The target is the Smr domain-containing protein from Mageeibacillus indolicus.

Target sequence: MRIITVNIKQTLPTVSKAMLILQGELSSARRLGVQVIKIVHGYGSTGNGGGIKKATHAFLMAAVKNGRIKGWCAGENFSSGTIDGQKLLRIYPELKKDSDYGRQNDGVSIVVLR

Starting minibinder: MTREEIIRFVSEGTDSDPEDAEEVIDFAEDMILAGISAEELIEIFKEQFSDPELREHGAFHAIALAENAGPVIEEAMRLLAELLR

A model of the two together, with the target as the first chain:
């Protein structure tokens, strides 16, 4: 299983620019045959600081609906104890070995591309 | 216009592979469905294309390197927003 991690909040971008960074990384990952991408988007520590997270989740919901990705799971649900986590594990059981598995890391999202 | 016609417009306008044009249109469609306006997308692309580093190495660089990428993408976003309305 080929997995990469990308950080779309690292340069402190606007929400819209973070989404362009994400798309560039998704495009590159698809061309390289990457199977799983972990998106580090953060969550904000002071109330509404999670704009990049919210936009990433909304985008991923649209993307799976439109068939662009196979599935995704919010980091806080990335375990065998959630429906979304189980769906990902049925595709790639190796994800149980990932460092974020079971840790409820709400600053990441796990995406299955293929 | 259909989605496929918009893709062809971008591909022919930027002399790019249809697959590269389709990636731009897929992204834009998903962003509009996620609640981002076409006007906001146009401004994002304008900012992206005005930076030489981002044009060469950033998102959609295969399209961004075209001499007329800005105008073609701007029109494509308007066409797509009308289609999805």
């Amino acid at each position: 299983m080929r997995i990469i991690t990308v950080n779309i909040k690292q340069t402190l971008p606007t929400v819209s620019k973070a989404m362009l960074i994400l798309q560039g990384e998704l495009s590159s990952a698809r061309r390289l045959g990457v199977q799983v991408i972990k998106i580090v988007h953060g969550y904000g520590s002071t109330g509404n600081g999670g704009g990049i997270k919210k936009a990433t989740h909304a985008f991923l919901m649209a993307a799976v609906k439109n068939g662009r990705i196979k599935g995704w799971c919010a980091g806080e649900n990335f375990s065998s104890g959630t429906i979304d986590g189980q769906k990902l594990l049925r595709i790639y059981p190796e994800l149980k070995k990932d460092s974020d598995y079971g840790r409820q890391n709400d600053g990441v999202s796990i995406v299955v591309l293929r | 216009m259909t989605r496929e016609e918009i893709i062809r417009f971008v591909s022919e306008g930027t002399d790019s592979d249809p697959e590269d044009a389709e990636e731009v249109i897929d992204f834009a469609e998903d962003m509009i469905l996620a609640g981002i306006s076409a006007e906001e997308l146009i401004e994002i692309f304008k900012e992206q294309f005005s930076d030489p580093e981002l044009r060469e190495h950033g998102a959609f660089h295969a399209i961004a390197l075209a001499e007329n990428a800005g105008p073609v993408i701007e029109e494509a976003m308007r066409l797509l927003a009308e289609l999805l309305r």

Nothing here was measured in a lab: the structures and the effects on binding are all computed predictions.

The first step changed the binder's aspartate 26 to serine and alanine 59 to methionine. Asp26 had packed against the target's Arg68 and formed a salt bridge with it, while Ala59, in a loop, only grazed the target's Leu20 and Gly24. The variant ranked lower than the starting design and could not be placed reliably on the target. Losing the charge pair may have been responsible, or methionine may have been too long for its spot.

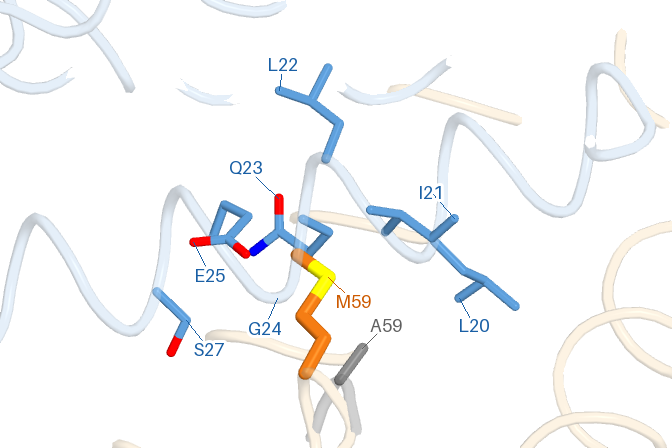
Alanine 59 to methionine, overlaid on the starting pose near the target's Leu20, Gln23 and Gly24, with the old side chain gray, the new one orange and target residues blue. These views use one predicted model apiece and draw its polar contacts as dashes; the text follows the consensus of the predictions, so the two can differ.

Step two mutated methionine 31 to valine and glutamate 40 to glutamine. Met31, on the binder's second helix, had rested on the target's Met19, and Glu40, on the third, had hydrogen-bonded to the target's Ser16. The modelled interface deteriorated, leaving no dependable binding mode. Glutamine can still form hydrogen bonds, so valine's shorter reach seemed the likelier problem, though the two were not tested apart.

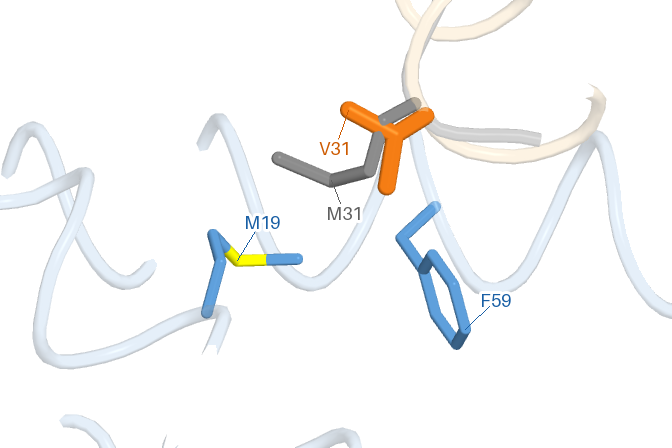
Methionine 31 to valine, with the target's Met19 and Phe59.

Next came aspartate 26 to tyrosine with glutamate 29 to isoleucine. Both of these second-helix acids had formed salt bridges with the target's Arg68. This pair ranked lower, and its position on the target was uncertain. Removing two negative charges from around one arginine probably cost the binder an anchor.

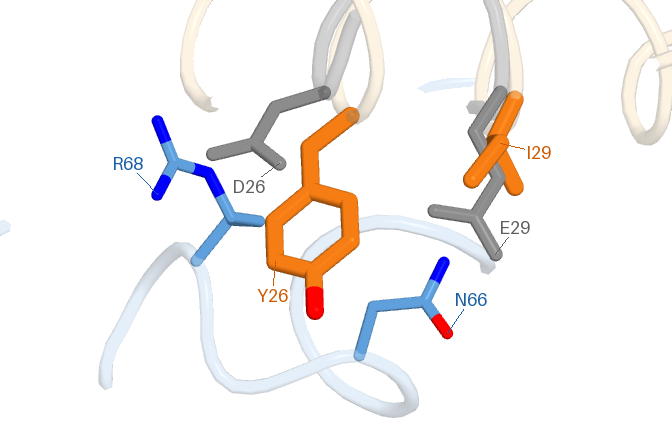
Aspartate 26 to tyrosine and glutamate 29 to isoleucine, beside the target's Asn66 and Arg68.

In step four, phenylalanine 27 went to glutamine and leucine 33 to isoleucine. Phe27 had lain across the target's Met19, Leu20 and Gln23, whereas Leu33 just brushed the target's Ala62 and Asn66. The result was a lower rank, without a trustworthy pose. I would suspect the glutamine, since a polar amide is a poor substitute for an aromatic ring on a largely hydrophobic patch.

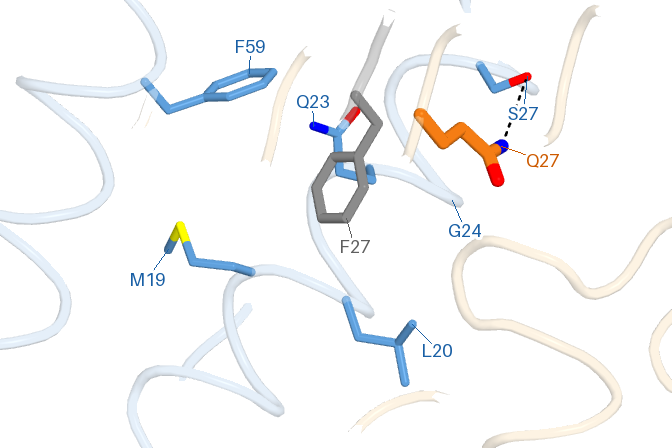
Phenylalanine 27 to glutamine, among the target's Met19, Leu20, Gln23 and Phe59.

Step five combined glutamate 40 to aspartate with alanine 59 to valine, altering the hydrogen bond partner of the target's Ser16 and the loop residue that skimmed its Leu20 and Gly24. The ranking stayed about level, so the starting design remained the current lead. Val59 packed on the target's Gln23 and Gly24, but the shorter Asp40 made no lasting contact, and the binder's Asp20 lost its salt bridge to the target's Arg31. The gains and losses may have cancelled.

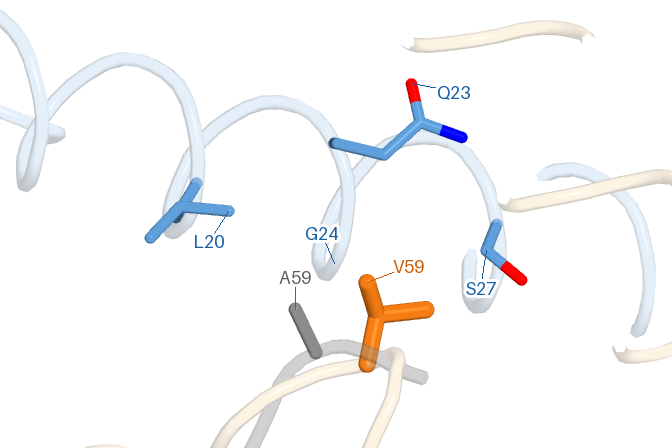
Alanine 59 to valine, next to the target's Leu20, Gln23 and Gly24.

Phenylalanine 27 to methionine was then tried with isoleucine 44 to aspartate. Phe27 had covered the target's Met19, Leu20 and Gln23, and Ile44, on the third helix, had packed on the target's Ser16 and Leu20. The modelled interface deteriorated, and no convincing arrangement emerged. Trading a flat ring for a flexible chain and putting a charge against a leucine could each have spoiled the hydrophobic packing.

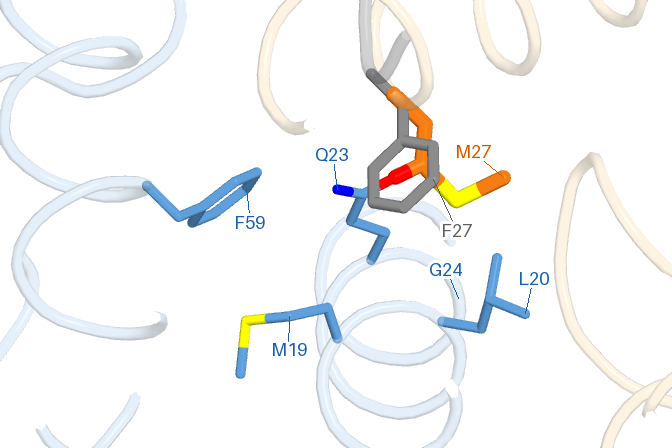
Phenylalanine 27 to methionine, with the target's Met19, Leu20, Gln23 and Phe59.

Step seven took leucine 33 to aspartate and isoleucine 44 to methionine. Leu33 had made only glancing contact with the target's Ala62 and Asn66, while Ile44 sat on the target's Ser16 and Leu20. The modelled interface improved greatly, and this variant became the current lead. Asp33 hydrogen-bonded to the target's Asn66, and Met44 kept both of isoleucine's contacts. An underused hydrophobic residue had given way to a specific polar interaction, and the unbranched methionine may have fitted more easily, but their contributions could not be separated.

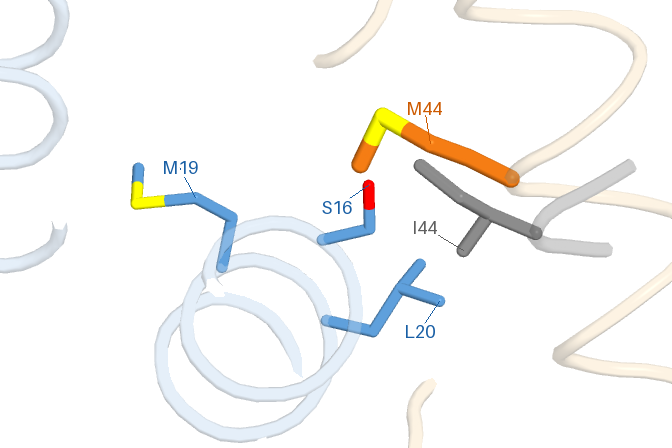
Isoleucine 44 to methionine, against the target's Ser16, Met19 and Leu20.

Building on that design, step eight changed aspartate 26 to tyrosine and aspartate 33 to arginine. Asp26 had been salt-bridged to the target's Arg68, and Asp33 had bonded to the target's Asn66. The variant ranked far lower. Tyr26 still leaned on Arg68 but could not pair with its charge, and Arg33 made only faint contact with the target's Ala62 and Asn66. Two polar interactions were gone, and the added positive charge probably suited this region poorly.

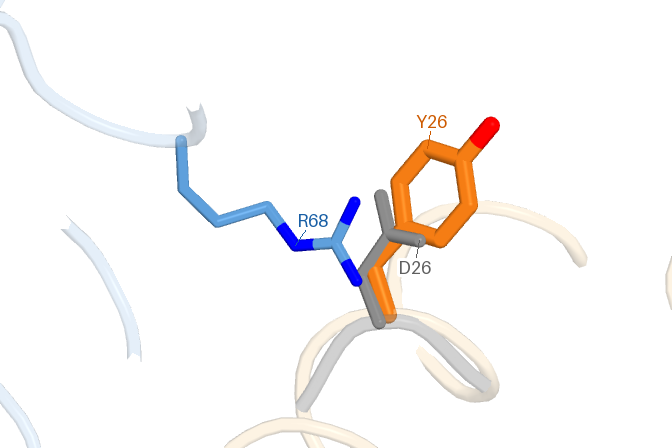
Aspartate 26 to tyrosine, beside the target's Arg68.

Step nine paired phenylalanine 27 to tyrosine with aspartate 30 to glutamate. In the current lead, Phe27 touched the target's Met19, Leu20, Gln23 and Phe59. Asp30 packed on the target's Phe59, Ala62 and Arg68, hydrogen-bonded to its Asn66 and formed a salt bridge with that same arginine. The modelled interface deteriorated sharply, and the binder had no reliable placement. Both mutations were chemically conservative, which suggested that at least one site had little room for an extra hydroxyl or methylene group.

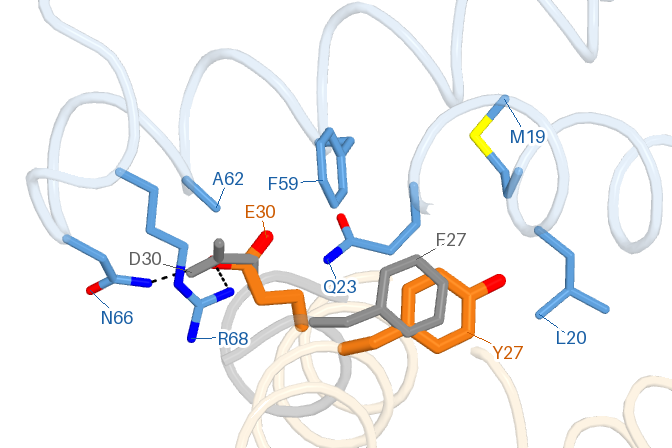
Aspartate 30 to glutamate and phenylalanine 27 to tyrosine, with the target's Met19, Leu20, Gln23, Phe59, Asn66 and Arg68.

The tenth step switched glutamate 23 to lysine and glutamate 47 to lysine. Glu23, on the second helix, had a hydrogen bond to the target's Ser27 and a salt bridge to its Arg31. Glu47, on the third, had packed and paired with the target's Lys17. This design fell far below the current lead in rank. Lys23 sat near the like-charged Arg31, Lys47 held no stable contact, and the binder's Asp20 also lost its bridge to Arg31. Turning attraction into repulsion was the likely cause.

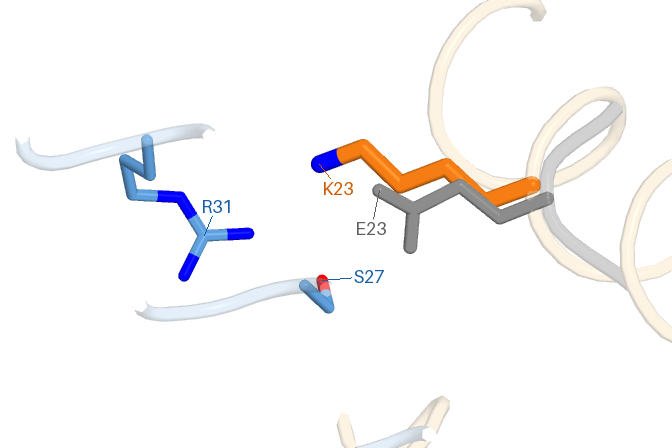
Glutamate 23 to lysine, near the target's Ser27 and Arg31.

Step eleven mutated glutamate 23 to valine and glycine 58 to methionine. Glu23 had engaged the target's Ser27 and Arg31, and the loop residue Gly58 had scarcely reached the target's Leu20 and Gly24. A large drop in rank followed. Val23 merely grazed Ser27, Met58 hardly met the target's Gln23, and the binder's Ala59 and Phe60 both came off that glutamine. Valine could not replace the acid's polar bonds, and losing glycine's flexibility may have reshaped the loop.

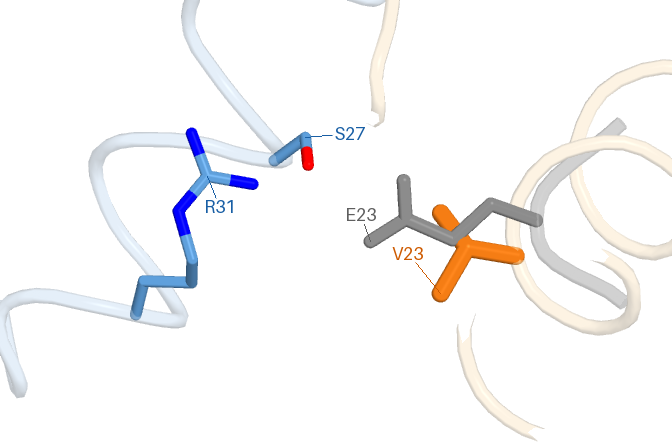
Glutamate 23 to valine, with the target's Ser27 and Arg31.

Then came aspartate 33 to histidine and methionine 44 to glutamine. Asp33 had hydrogen-bonded to the target's Asn66, and Met44 had lain on the target's Ser16 and Leu20. The modelled interface deteriorated. His33 preserved the hydrogen bond, while Gln44 kept Leu20 but lost Ser16. That pointed toward a preference for a nonpolar residue at 44, although the missing charge at 33 could also have mattered.

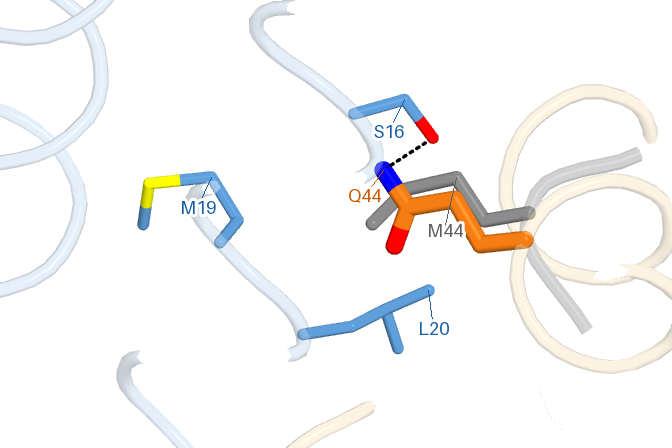
Methionine 44 to glutamine, against the target's Ser16, Met19 and Leu20.

Step thirteen changed isoleucine 36 to tryptophan and glutamate 47 to leucine. Ile36, in the loop after the second helix, had no consistent contact with the target, and Glu47 had both packing and a salt bridge with the target's Lys17. The variant ranked higher and took over as the current lead. Trp36 reached the target's Val15 and Ser16, and Leu47 still packed on Lys17, presumably along its hydrocarbon stem. The added nonpolar contact apparently outweighed the loss of two salt bridges, the one at 47 and the one from the binder's Asp20 to the target's Arg31.

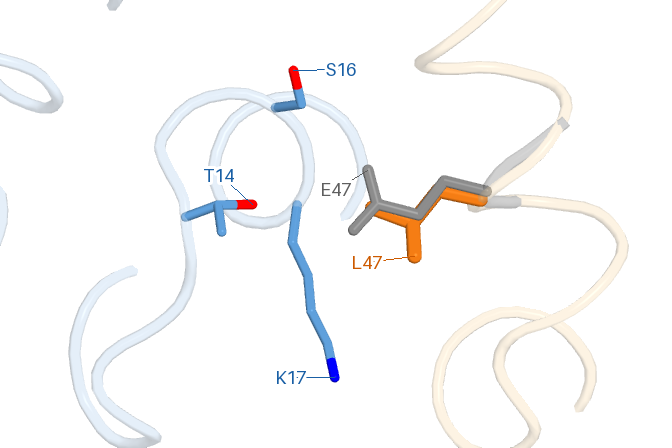
Glutamate 47 to leucine, with the target's Thr14, Ser16 and Lys17.

From there, step fourteen tried alanine 34 to leucine and phenylalanine 60 to tyrosine. Ala34, on the second helix, had sat against the target's Ala58, and the loop residue Phe60 against the target's Gln23. The modelled interface deteriorated badly. Leu34 touched the target's Ala58, Phe59 and Ala62, but Tyr60 had no persistent contact. The binder's Asp30, Trp36 and Gln48 lost their packing on the target's Ala62, Val15 and Leu20, respectively, although its Asp20 and Phe27 regained the target's Arg31 and Met19. The larger leucine may have wedged the binder into a poorer position.

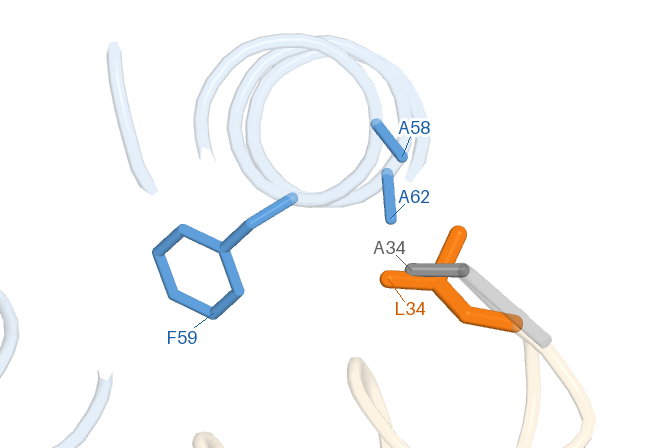
Alanine 34 to leucine, facing the target's Ala58, Phe59 and Ala62.

In step fifteen, aspartate 17 to glutamate accompanied phenylalanine 60 to tyrosine. The binder's Asp17 lay in a loop with no regular target partner, and Phe60 had packed on the target's Gln23. The rank was essentially unchanged, and the current lead was kept. Glu17 found no partner either, and Tyr60 held on to Gln23. The binder's Phe27 exchanged the target's Leu20 for Met19, and its Asp20 paired with the target's Arg31 again. Tyrosine seemed tolerable here, which made Leu34 the stronger suspect in the previous step.

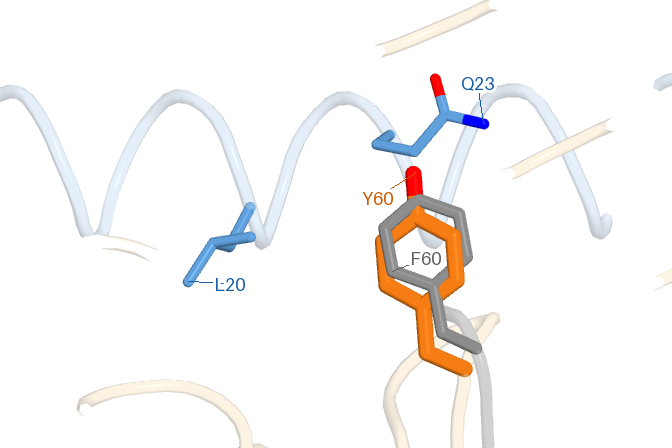
Phenylalanine 60 to tyrosine, beside the target's Leu20 and Gln23.

Step sixteen combined glutamate 23 to lysine with glutamate 29 to asparagine. In the current lead, Glu23 hydrogen-bonded to the target's Ser27, and Glu29 formed a salt bridge with the target's Arg68. The variant ranked much lower, with no credible docked structure. It probably suffered from bringing a positive charge toward the target's Arg31 while withdrawing a negative one from Arg68.

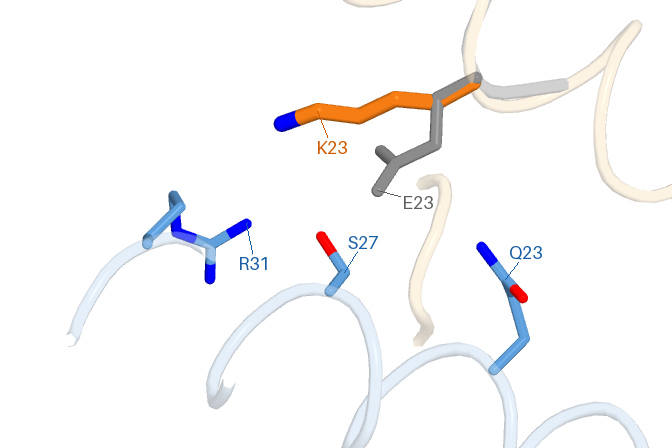
Glutamate 23 to lysine, overlaid on the current lead's pose near the target's Gln23, Ser27 and Arg31.

Glutamate 23 to isoleucine came next, together with alanine 34 to serine. The old residues had supplied a hydrogen bond to the target's Ser27 and close packing on its Ala58. The modelled interface deteriorated severely, and the pose was left in doubt. Isoleucine's side chain cannot hydrogen-bond, and serine's hydroxyl may have been unwelcome against a methyl group.

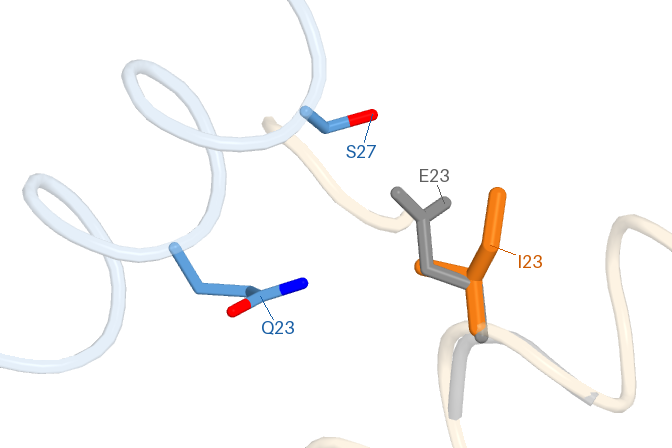
Glutamate 23 to isoleucine, overlaid on the current lead's pose by the target's Gln23 and Ser27.

Step eighteen took glutamate 23 to arginine and alanine 34 to leucine, again replacing the partners of the target's Ser27 and Ala58. It ranked far lower, and the binder could not be positioned with any certainty. Charge repulsion from the target's Arg31 and crowding near its Ala58 were both plausible, and both agreed with the earlier variants at these positions.

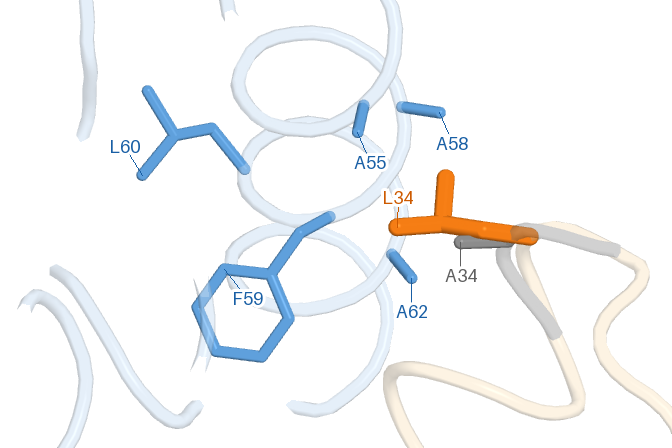
Alanine 34 to leucine, overlaid on the current lead's pose among the target's Ala55, Ala58, Phe59 and Ala62.

Step nineteen mutated tryptophan 36 to glutamate and leucine 47 to tyrosine. Trp36 had covered the target's Val15 and Ser16, and Leu47 had rested on the target's Lys17. The design ranked lower. Tyr47 maintained the lysine contact, but Glu36 no longer engaged the target consistently, so the loss of the large ring was the more likely explanation.

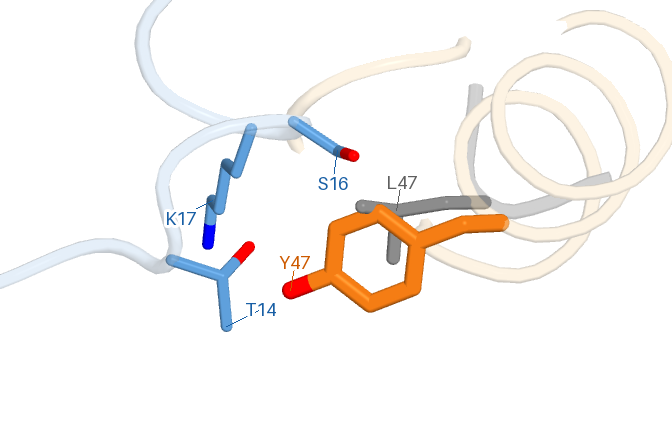
Leucine 47 to tyrosine, with the target's Thr14, Ser16 and Lys17.

The best design overall was the one from step thirteen, carrying leucine 33 to aspartate, isoleucine 36 to tryptophan, isoleucine 44 to methionine and glutamate 47 to leucine. It ranked far higher than the starting design, and its interface was predicted with confidence.

Final sequence: MTREEIIRFVSEGTDSDPEDAEEVIDFAEDMIDAGWSAEELIEMFKLQFSDPELREHGAFHAIALAENAGPVIEEAMRLLAELLR

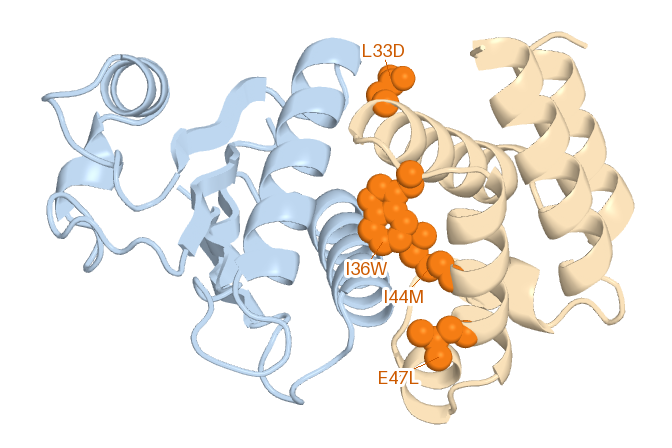
The whole final complex, with the target pale blue, the binder pale orange and the side chains that differ from the start as orange spheres.

The predictions favored a binder with an acidic second helix and well-fitted hydrophobic packing, though every step changed two residues, so individual preferences remain inferences. The binder's Asp26, Glu29 and Asp30 paired with the target's Arg68, its Asp30 and Asp33 bonded to the target's Asn66, and its Glu23 bonded to the target's Ser27. Every variant that replaced one of these acids ranked lower.

For packing, the models favored Phe27 and Met31 over the target's Met19, Leu20, Gln23 and Phe59 patch, and a small Ala34 against the target's Ala58. They also favored a large aromatic at 36 on the target's Val15 and Ser16, methionine at 44 on its Ser16 and Leu20, and phenylalanine or tyrosine at 60 on its Gln23. Leucine served at 47, with the binder's Asp51 and Glu53 supplying salt bridges to the target's Lys17. The things to avoid, by these predictions, were positive charge near the target's Arg31 or Arg68, polar replacements at 27, 36 or 44, and extra bulk at 30 or 34.